Researcher: The target is 2-oxo-4-hydroxy-4-carboxy-5-ureidoimidazoline decarboxylase from Actinomycetes.

Target sequence: MCVLADVELSEADLLACCASRRWAAAVSGHGDPDALRAASRRVLDELDWPDVEEALAAHPRIGERARGEGREAGWSRGEQSGMDGAATELRDALAAGNRAYGERFGHVFLICASGRSGLEMLADLRERLGNDVETERDVVRRELAAIVDLRLARLARENGG

Starting binder: VNFPPGTPGYRKQRRAMLSPPKQPIISKYVAMLIRAKAEGDREAYRRILKEGDEVVELMKFIQ

Co-folded model of the target and the binder:
């Protein structure tokens, strides 16, 4: 370990990055952020599917927030008057696609949003709806690894300053 | 007939021109992105994505 300051993350910190208890146990004890991120990628690649599902269960649905559903009274005049802009179309399509994805695969649609626009995420969602289960599970693993890596990097910066 | 901006006729004409398009704009861009990716055309993918993102952002600004 090259770092004198202890940057070892607690189990709670690790679980906030990835809710798989097997992952958290397997990567614990790394004080070096780069070593931790490398171990994370390796461990995530080796998890069995139930462990991946455990991690997915903690993720909120992307593109489907209930915030708009409870505001029908405030939105009636503007949005019911035929507002059909590109932003509204995108939001509706993401919500519909997310529901279709959950119905087909039995888990939330997971995608690392960093560096991707909503339009790009919708395109990916539609392609992935066409994947067979094994292909889609490979994609999910890659997206989960990217998300966890970003979370570990962010958490290390916040704790190490 | 073109009406001056700020008149009732202009707003009605502009609303008619901005009515729901014959093709959904987002669906069109998504189809083009998927095709560009399948063909491995990275330049086309980036160009299409940039144009589509600008359309989405412009609509947010108009609100």

Modeller: Every structure and change in binding described here is computed, not measured.

Researcher: The first variant puts alanine in place of the binder's Ser27, whose backbone hydrogen-bonds to target Glu89, and proline in place of Tyr29, which rests on target Leu119. Is it a worse binder?

Modeller: Yes, it is predicted to bind worse, so the starting design remains the running best. No reliable pose emerges. Proline may disrupt the binder's second helix, but the two substitutions aren't separated.

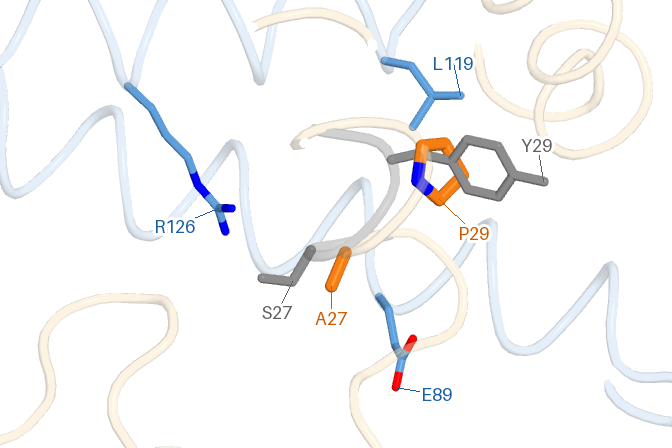
Alanine in place of Ser27 and proline in place of Tyr29, with old side chains gray, new ones orange, and target Glu89, Leu119 and Arg126 blue. Throughout, dashed lines are the polar contacts of just the one model drawn; only those that persist from model to model count as bonds in the text.

Researcher: Judge isoleucine in place of Gly52 and tyrosine in place of Met59, in the binder's third helix. The glycine grazes target Leu119 and the methionine meets target Ala86. Does binding drop?

Modeller: Yes, predicted binding drops, and neither is kept. The pose is uncertain, though the extra bulk could crowd the interface.

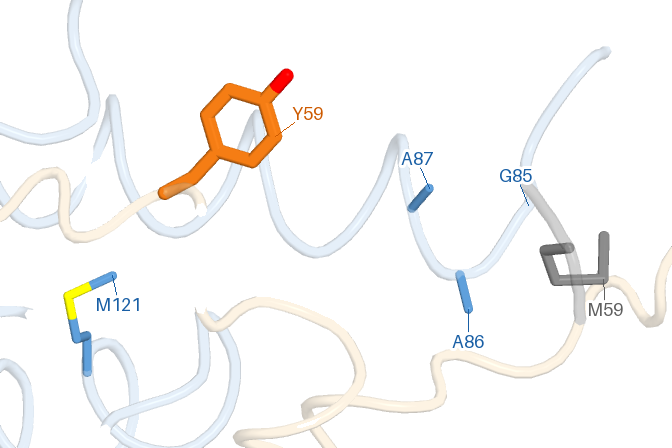
Tyrosine in place of Met59, overlaid on the earlier pose near target Gly85, Ala86, Ala87 and Met121.

Researcher: With tyrosine in place of Phe61, a third-helix residue with no consistent target contact, does the binder hold on any differently?

Modeller: Not really; the prediction is much as before, so Phe61 stays. The added hydroxyl finds no lasting partner on the target.

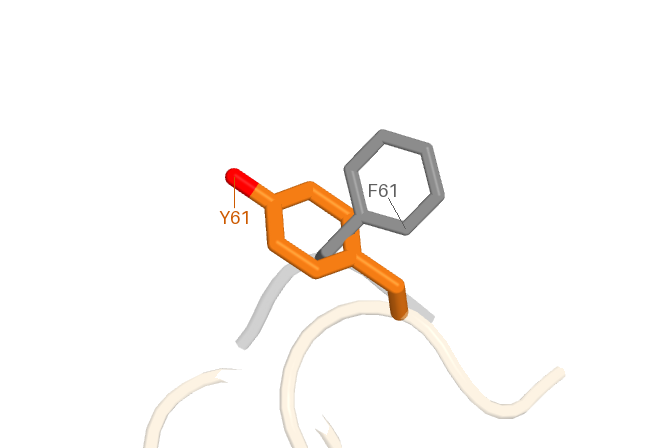
Tyrosine in place of Phe61, with no target residue close enough to draw.

Researcher: Quick check on histidine in place of Gln23, which sits in the second helix without a stable target contact: gain, loss, or wash?

Modeller: A predicted gain, making this the running best. His23 lies against target Glu89 and Ala93, while binder Ile26 loses its backbone hydrogen bond to Glu89 and its contact with target Leu119. The ring may offer a better packing surface than flexible glutamine.

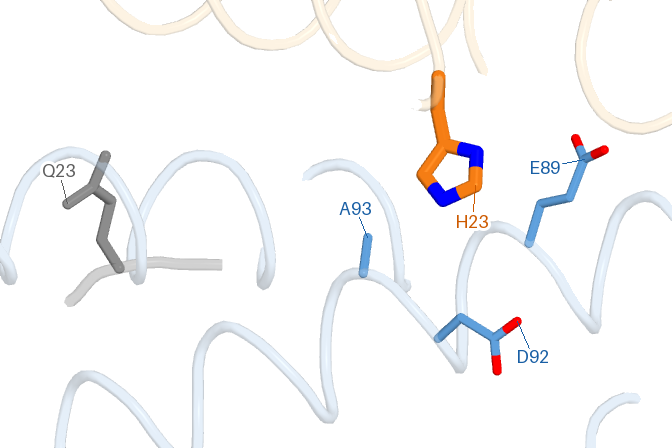
Histidine in place of Gln23 near target Glu89, Asp92 and Ala93, with the old binder overlaid on the new pose.

Researcher: Next come phenylalanine in place of Met59, now just brushing target Glu89, and leucine in place of Lys60, which leans on target Ala86. Is this worse than the running best?

Modeller: Yes, far worse in the prediction, and both are discarded. There is no dependable pose to explain it. A more hydrophobic pair may suit this partly acidic stretch of the target poorly.

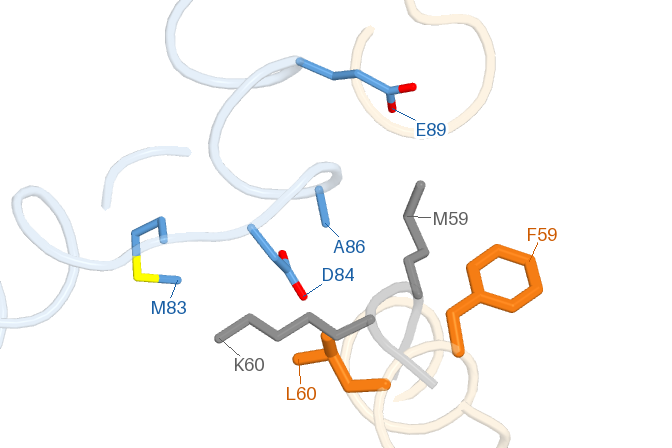
Phenylalanine in place of Met59 and leucine in place of Lys60, overlaid on the earlier pose near target Met83, Asp84, Ala86 and Glu89.

Researcher: Consider phenylalanine in place of Leu33 and histidine in place of Tyr45. The leucine sits against target Leu119 and Ala123; the tyrosine touches and hydrogen-bonds to target Glu120. Does binding fall?

Modeller: Yes, computed binding falls steeply, so the running best stands. The variant can't be placed reliably. Phenylalanine may be too large for leucine's space, although histidine could also be responsible.

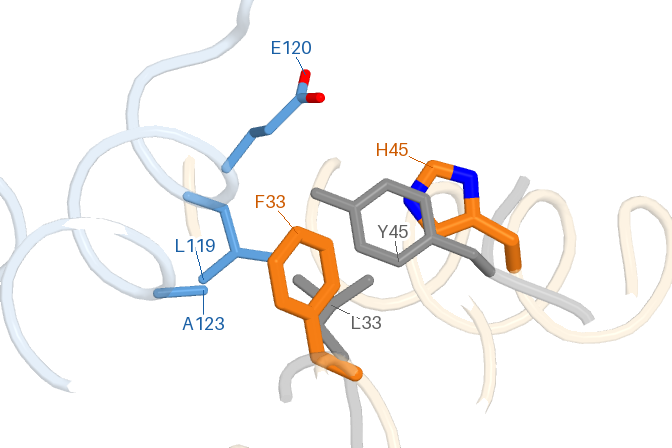
Phenylalanine in place of Leu33 and histidine in place of Tyr45, overlaid on the earlier pose near target Leu119, Glu120 and Ala123.

Researcher: Suppose we put aspartate in place of Ser27, now barely reaching target Arg126, and tyrosine in place of Phe61, still without a regular contact. Does the hold change?

Modeller: Yes, it is predicted to hold on better, and both carry forward. Asp27 forms a salt bridge with the positively charged Arg126, while Tyr61 stays unengaged. Since tyrosine alone made little difference earlier, aspartate is the likelier contributor.

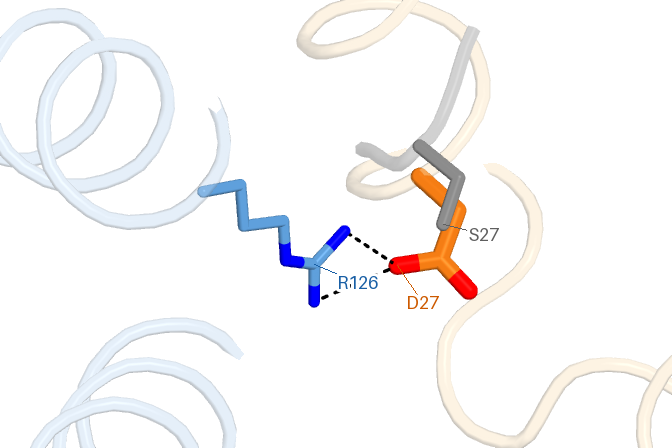
Aspartate in place of Ser27, beside target Arg126.

Researcher: Alanine in place of Lys12, in the first helix and without a steady target partner: gain, loss, or wash?

Modeller: A wash, by prediction, so Lys12 stays. Alanine doesn't engage the target either. Binder Gln63 picks up a hydrogen bond to target Glu89, with no evident benefit.

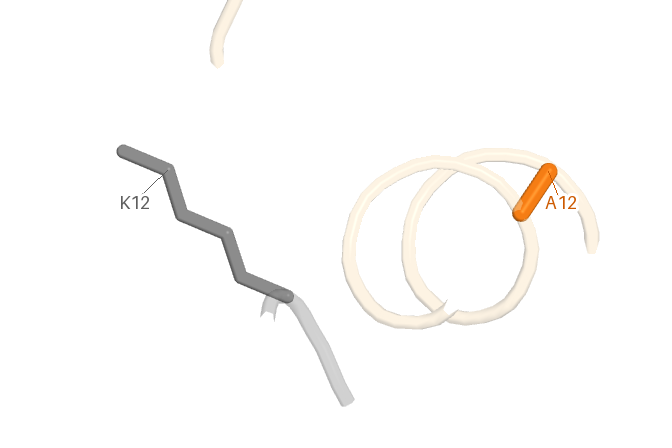
Alanine in place of Lys12, with the old binder overlaid on the new pose and no target residue nearby.

Researcher: Binder Ile34 contacts target Ala123 and Glu127, and Tyr45 still touches and hydrogen-bonds to target Glu120. Is binding worse with asparagine in place of Ile34 and lysine in place of Tyr45?

Modeller: Yes, it is expected to be much worse, and neither is adopted. No trustworthy pose emerges. Lysine could in principle pair with Glu120, but losing branched and aromatic packing surfaces may outweigh that. Either substitution could be the cause.

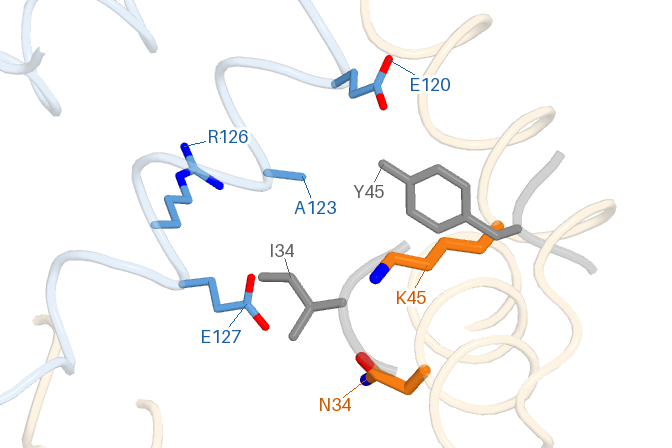
Asparagine in place of Ile34 and lysine in place of Tyr45, overlaid on the earlier pose near target Glu120, Ala123, Arg126 and Glu127.

Researcher: Judge alanine in place of Pro24, which has no stable target contact, with glutamate in place of Asp27, the partner of target Arg126. Does binding drop?

Modeller: No, predicted binding climbs sharply, and this becomes the running best. Glu27 keeps the salt bridge, and Ala24 gains no lasting contact. Binder Lys22 takes over from His23 against target Glu89, Ile34 leaves target Glu127, and Tyr45 loses its hydrogen bond to target Glu120. Those contacts hardly explain the gain. Alanine may favor a better shape for the second helix, though this pair alone can't show that.

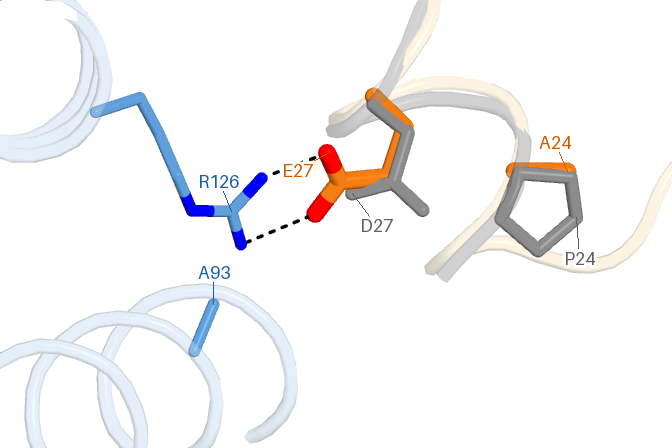
Alanine in place of Pro24 and glutamate in place of Asp27, with target Ala93 and Arg126.

Researcher: Now take aspartate in place of Glu27, which pairs with target Arg126, and arginine in place of Lys28, which has no regular target partner. Does the binder hold on differently?

Modeller: Not really; modelled binding is about the same, and neither is kept. Asp27 preserves the bridge and Arg28 stays unengaged. The binder's Ile34 contact and Tyr45 hydrogen bond return, and its Lys60 shifts from target Ala86 to Ala87. Both substitutions conserve charge, which may explain the tolerance.

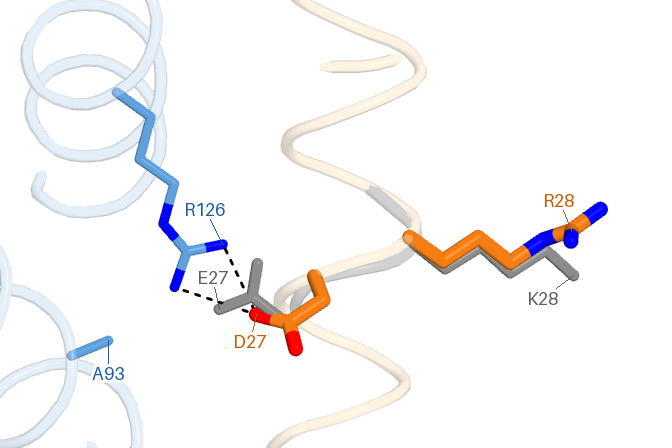
Aspartate in place of Glu27 and arginine in place of Lys28, with target Ala93 and Arg126.

Researcher: Glutamine in place of Leu33, the second-helix residue lying against target Leu119 and Ala123: gain, loss, or wash?

Modeller: A large predicted loss, so Leu33 stays. Gln33 reaches Ala123 but no longer Leu119. Binder Ile34 gains packing against target Glu127, while Lys37 loses it. This lone substitution suggests that the patch needs a hydrophobic partner, and that a polar amide of similar size won't do.

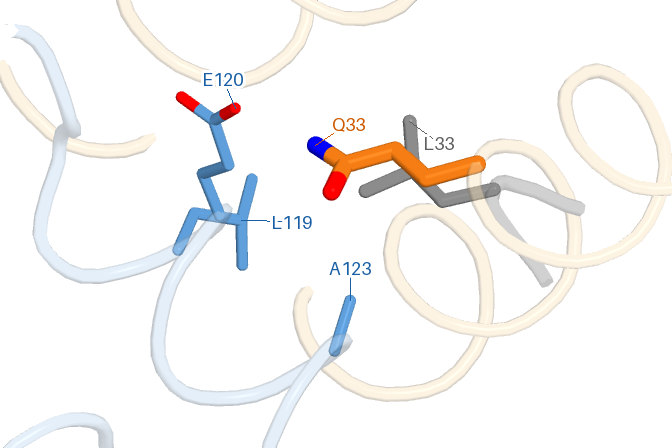
Glutamine in place of Leu33, with target Leu119, Glu120 and Ala123.

Researcher: What about just aspartate in place of Glu27, which bridges to target Arg126? Is that worse than the running best?

Modeller: No, it is predicted to bind about the same, and Glu27 stays. The bridge persists, binder Ile34 meets target Ala123 and Glu127, and Tyr45 again hydrogen-bonds to target Glu120. Either acid apparently serves, which points to Ala24 as the source of the earlier large gain.

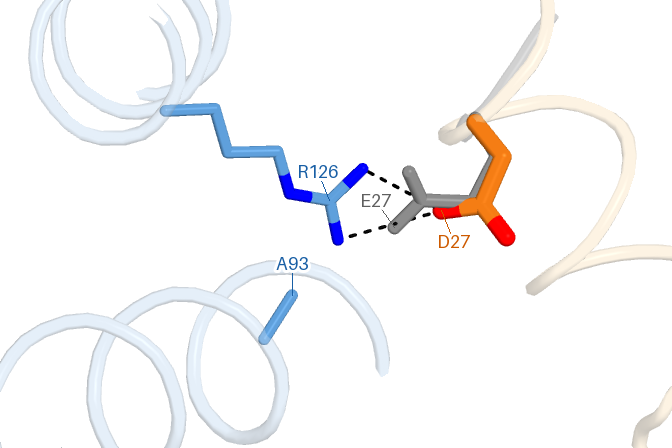
Aspartate in place of Glu27, with target Ala93 and Arg126.

Researcher: Consider tyrosine in place of Lys22, which lies along target Glu89, and glutamine in place of Val56, which touches target Leu119. Does binding fall?

Modeller: Yes, computed binding falls a long way, and both are set aside. The new residues keep those partners, but binder Val30 loses target Arg126, and Lys60 loses its hydrogen bond to target Gly85 and its packing against Ala86. A polar group beside Leu119 may again be costly, though the tyrosine's bulk could matter too.

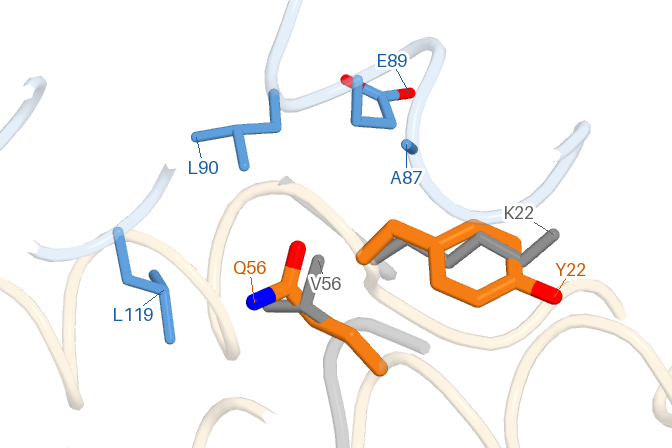
Tyrosine in place of Lys22 and glutamine in place of Val56, with target Ala87, Glu89, Leu90 and Leu119.

Researcher: If we put tyrosine in place of Phe3 and arginine in place of Ser19, both binder loop residues lacking consistent target contacts, does the hold change?

Modeller: Not appreciably in the prediction, so the running best stands. Neither new side chain settles against the target, which probably explains it.

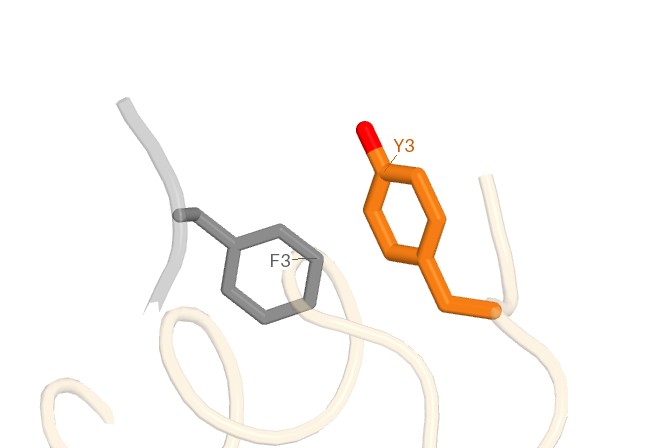
Tyrosine in place of Phe3, with the old binder overlaid on the new pose and no target residue nearby.

Researcher: Take serine in place of Glu27, the partner of target Arg126, and asparagine in place of Asp53, which hydrogen-bonds to target Ser117 from the third helix. Gain, loss, or wash?

Modeller: A predicted wash, and neither carries forward. Asn53 keeps the hydrogen bond, but Ser27 only grazes Arg126. Binder Ile34 gains contacts with target Arg126 and Glu127. That packing or the asparagine may compensate, but the salt bridge looks dispensable here.

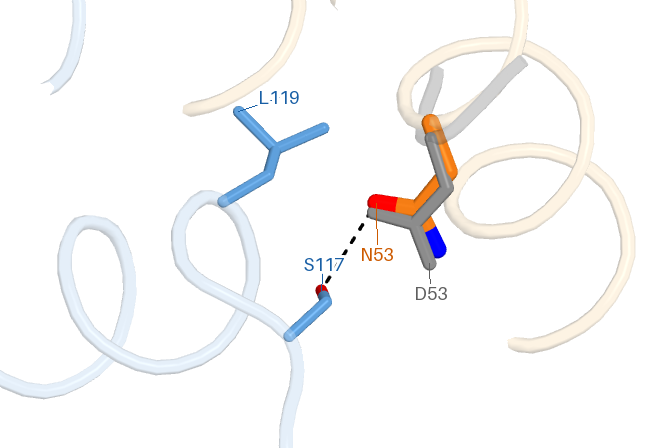
Asparagine in place of Asp53, with target Ser117 and Leu119.

Researcher: Binder Val30 nestles against target Leu122, Ala123 and Arg126. Lys60 touches target Gly85 and Ala86, hydrogen-bonding to the glycine's backbone. Is the binder worse with leucine in place of Val30 and glutamine in place of Lys60?

Modeller: Yes, it is predicted to bind worse, so neither is kept. Leu30 retains valine's contacts and adds target Leu119, while Gln60 merely brushes Gly85. Losing the hold on that loop may outweigh the added packing, or leucine may crowd its site.

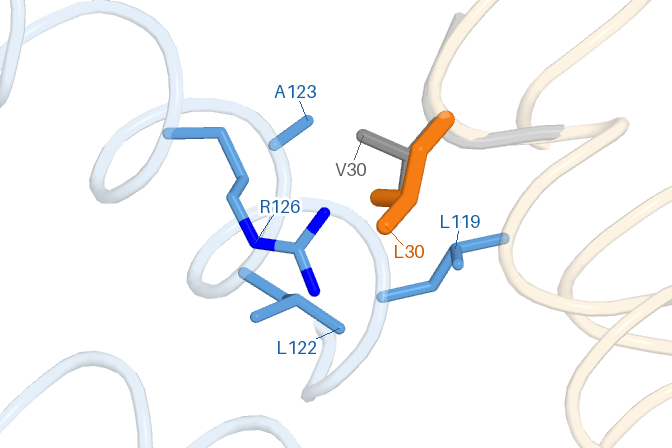
Leucine in place of Val30, with target Leu119, Leu122, Ala123 and Arg126.

Researcher: Which design is best overall?

Modeller: The one with histidine in place of Gln23, alanine in place of Pro24, glutamate in place of Ser27 and tyrosine in place of Phe61. Its predicted binding is far better than the starting design's, and its interface is modelled with confidence.

Final binder: VNFPPGTPGYRKQRRAMLSPPKHAIIEKYVAMLIRAKAEGDREAYRRILKEGDEVVELMKYIQ

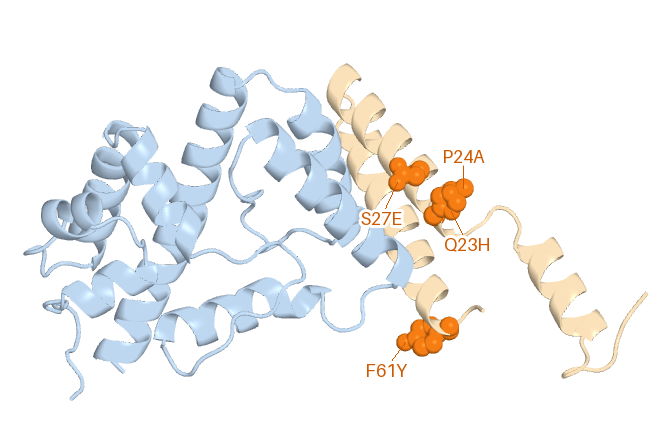
The whole final complex, with the target pale blue, the binder pale orange and side chains that differ from the start as orange spheres.

Researcher: What does this target want from a binder?

Modeller: The predictions favor a hydrophobic center. Binder Tyr29, Leu33, Leu49 and Val56 surround target Leu119, Val30 meets target Leu122 and Ala123, and Ile26 lies against target Glu89 and Leu90. The evidence is clearest for leucine at position 33.

Around that center, they favor complementary polar groups. Binder Lys37 pairs with target Asp124 and Glu127, aspartate or asparagine at 53 hydrogen-bonds to target Ser117, and Lys60 reaches the backbone of target Gly85. Either acid at binder position 27 pairs with target Arg126, though that seems optional. Histidine at 23 and alanine at 24 are favored too, the latter without a steady contact of its own.

They argue against glutamine at 33 and, less certainly because the substitutions come in pairs, against proline at 29, polar residues at 34 or 56, extra bulk at 22, 30, 33, 52 or 59, and replacing the binder's Tyr45 or Lys60.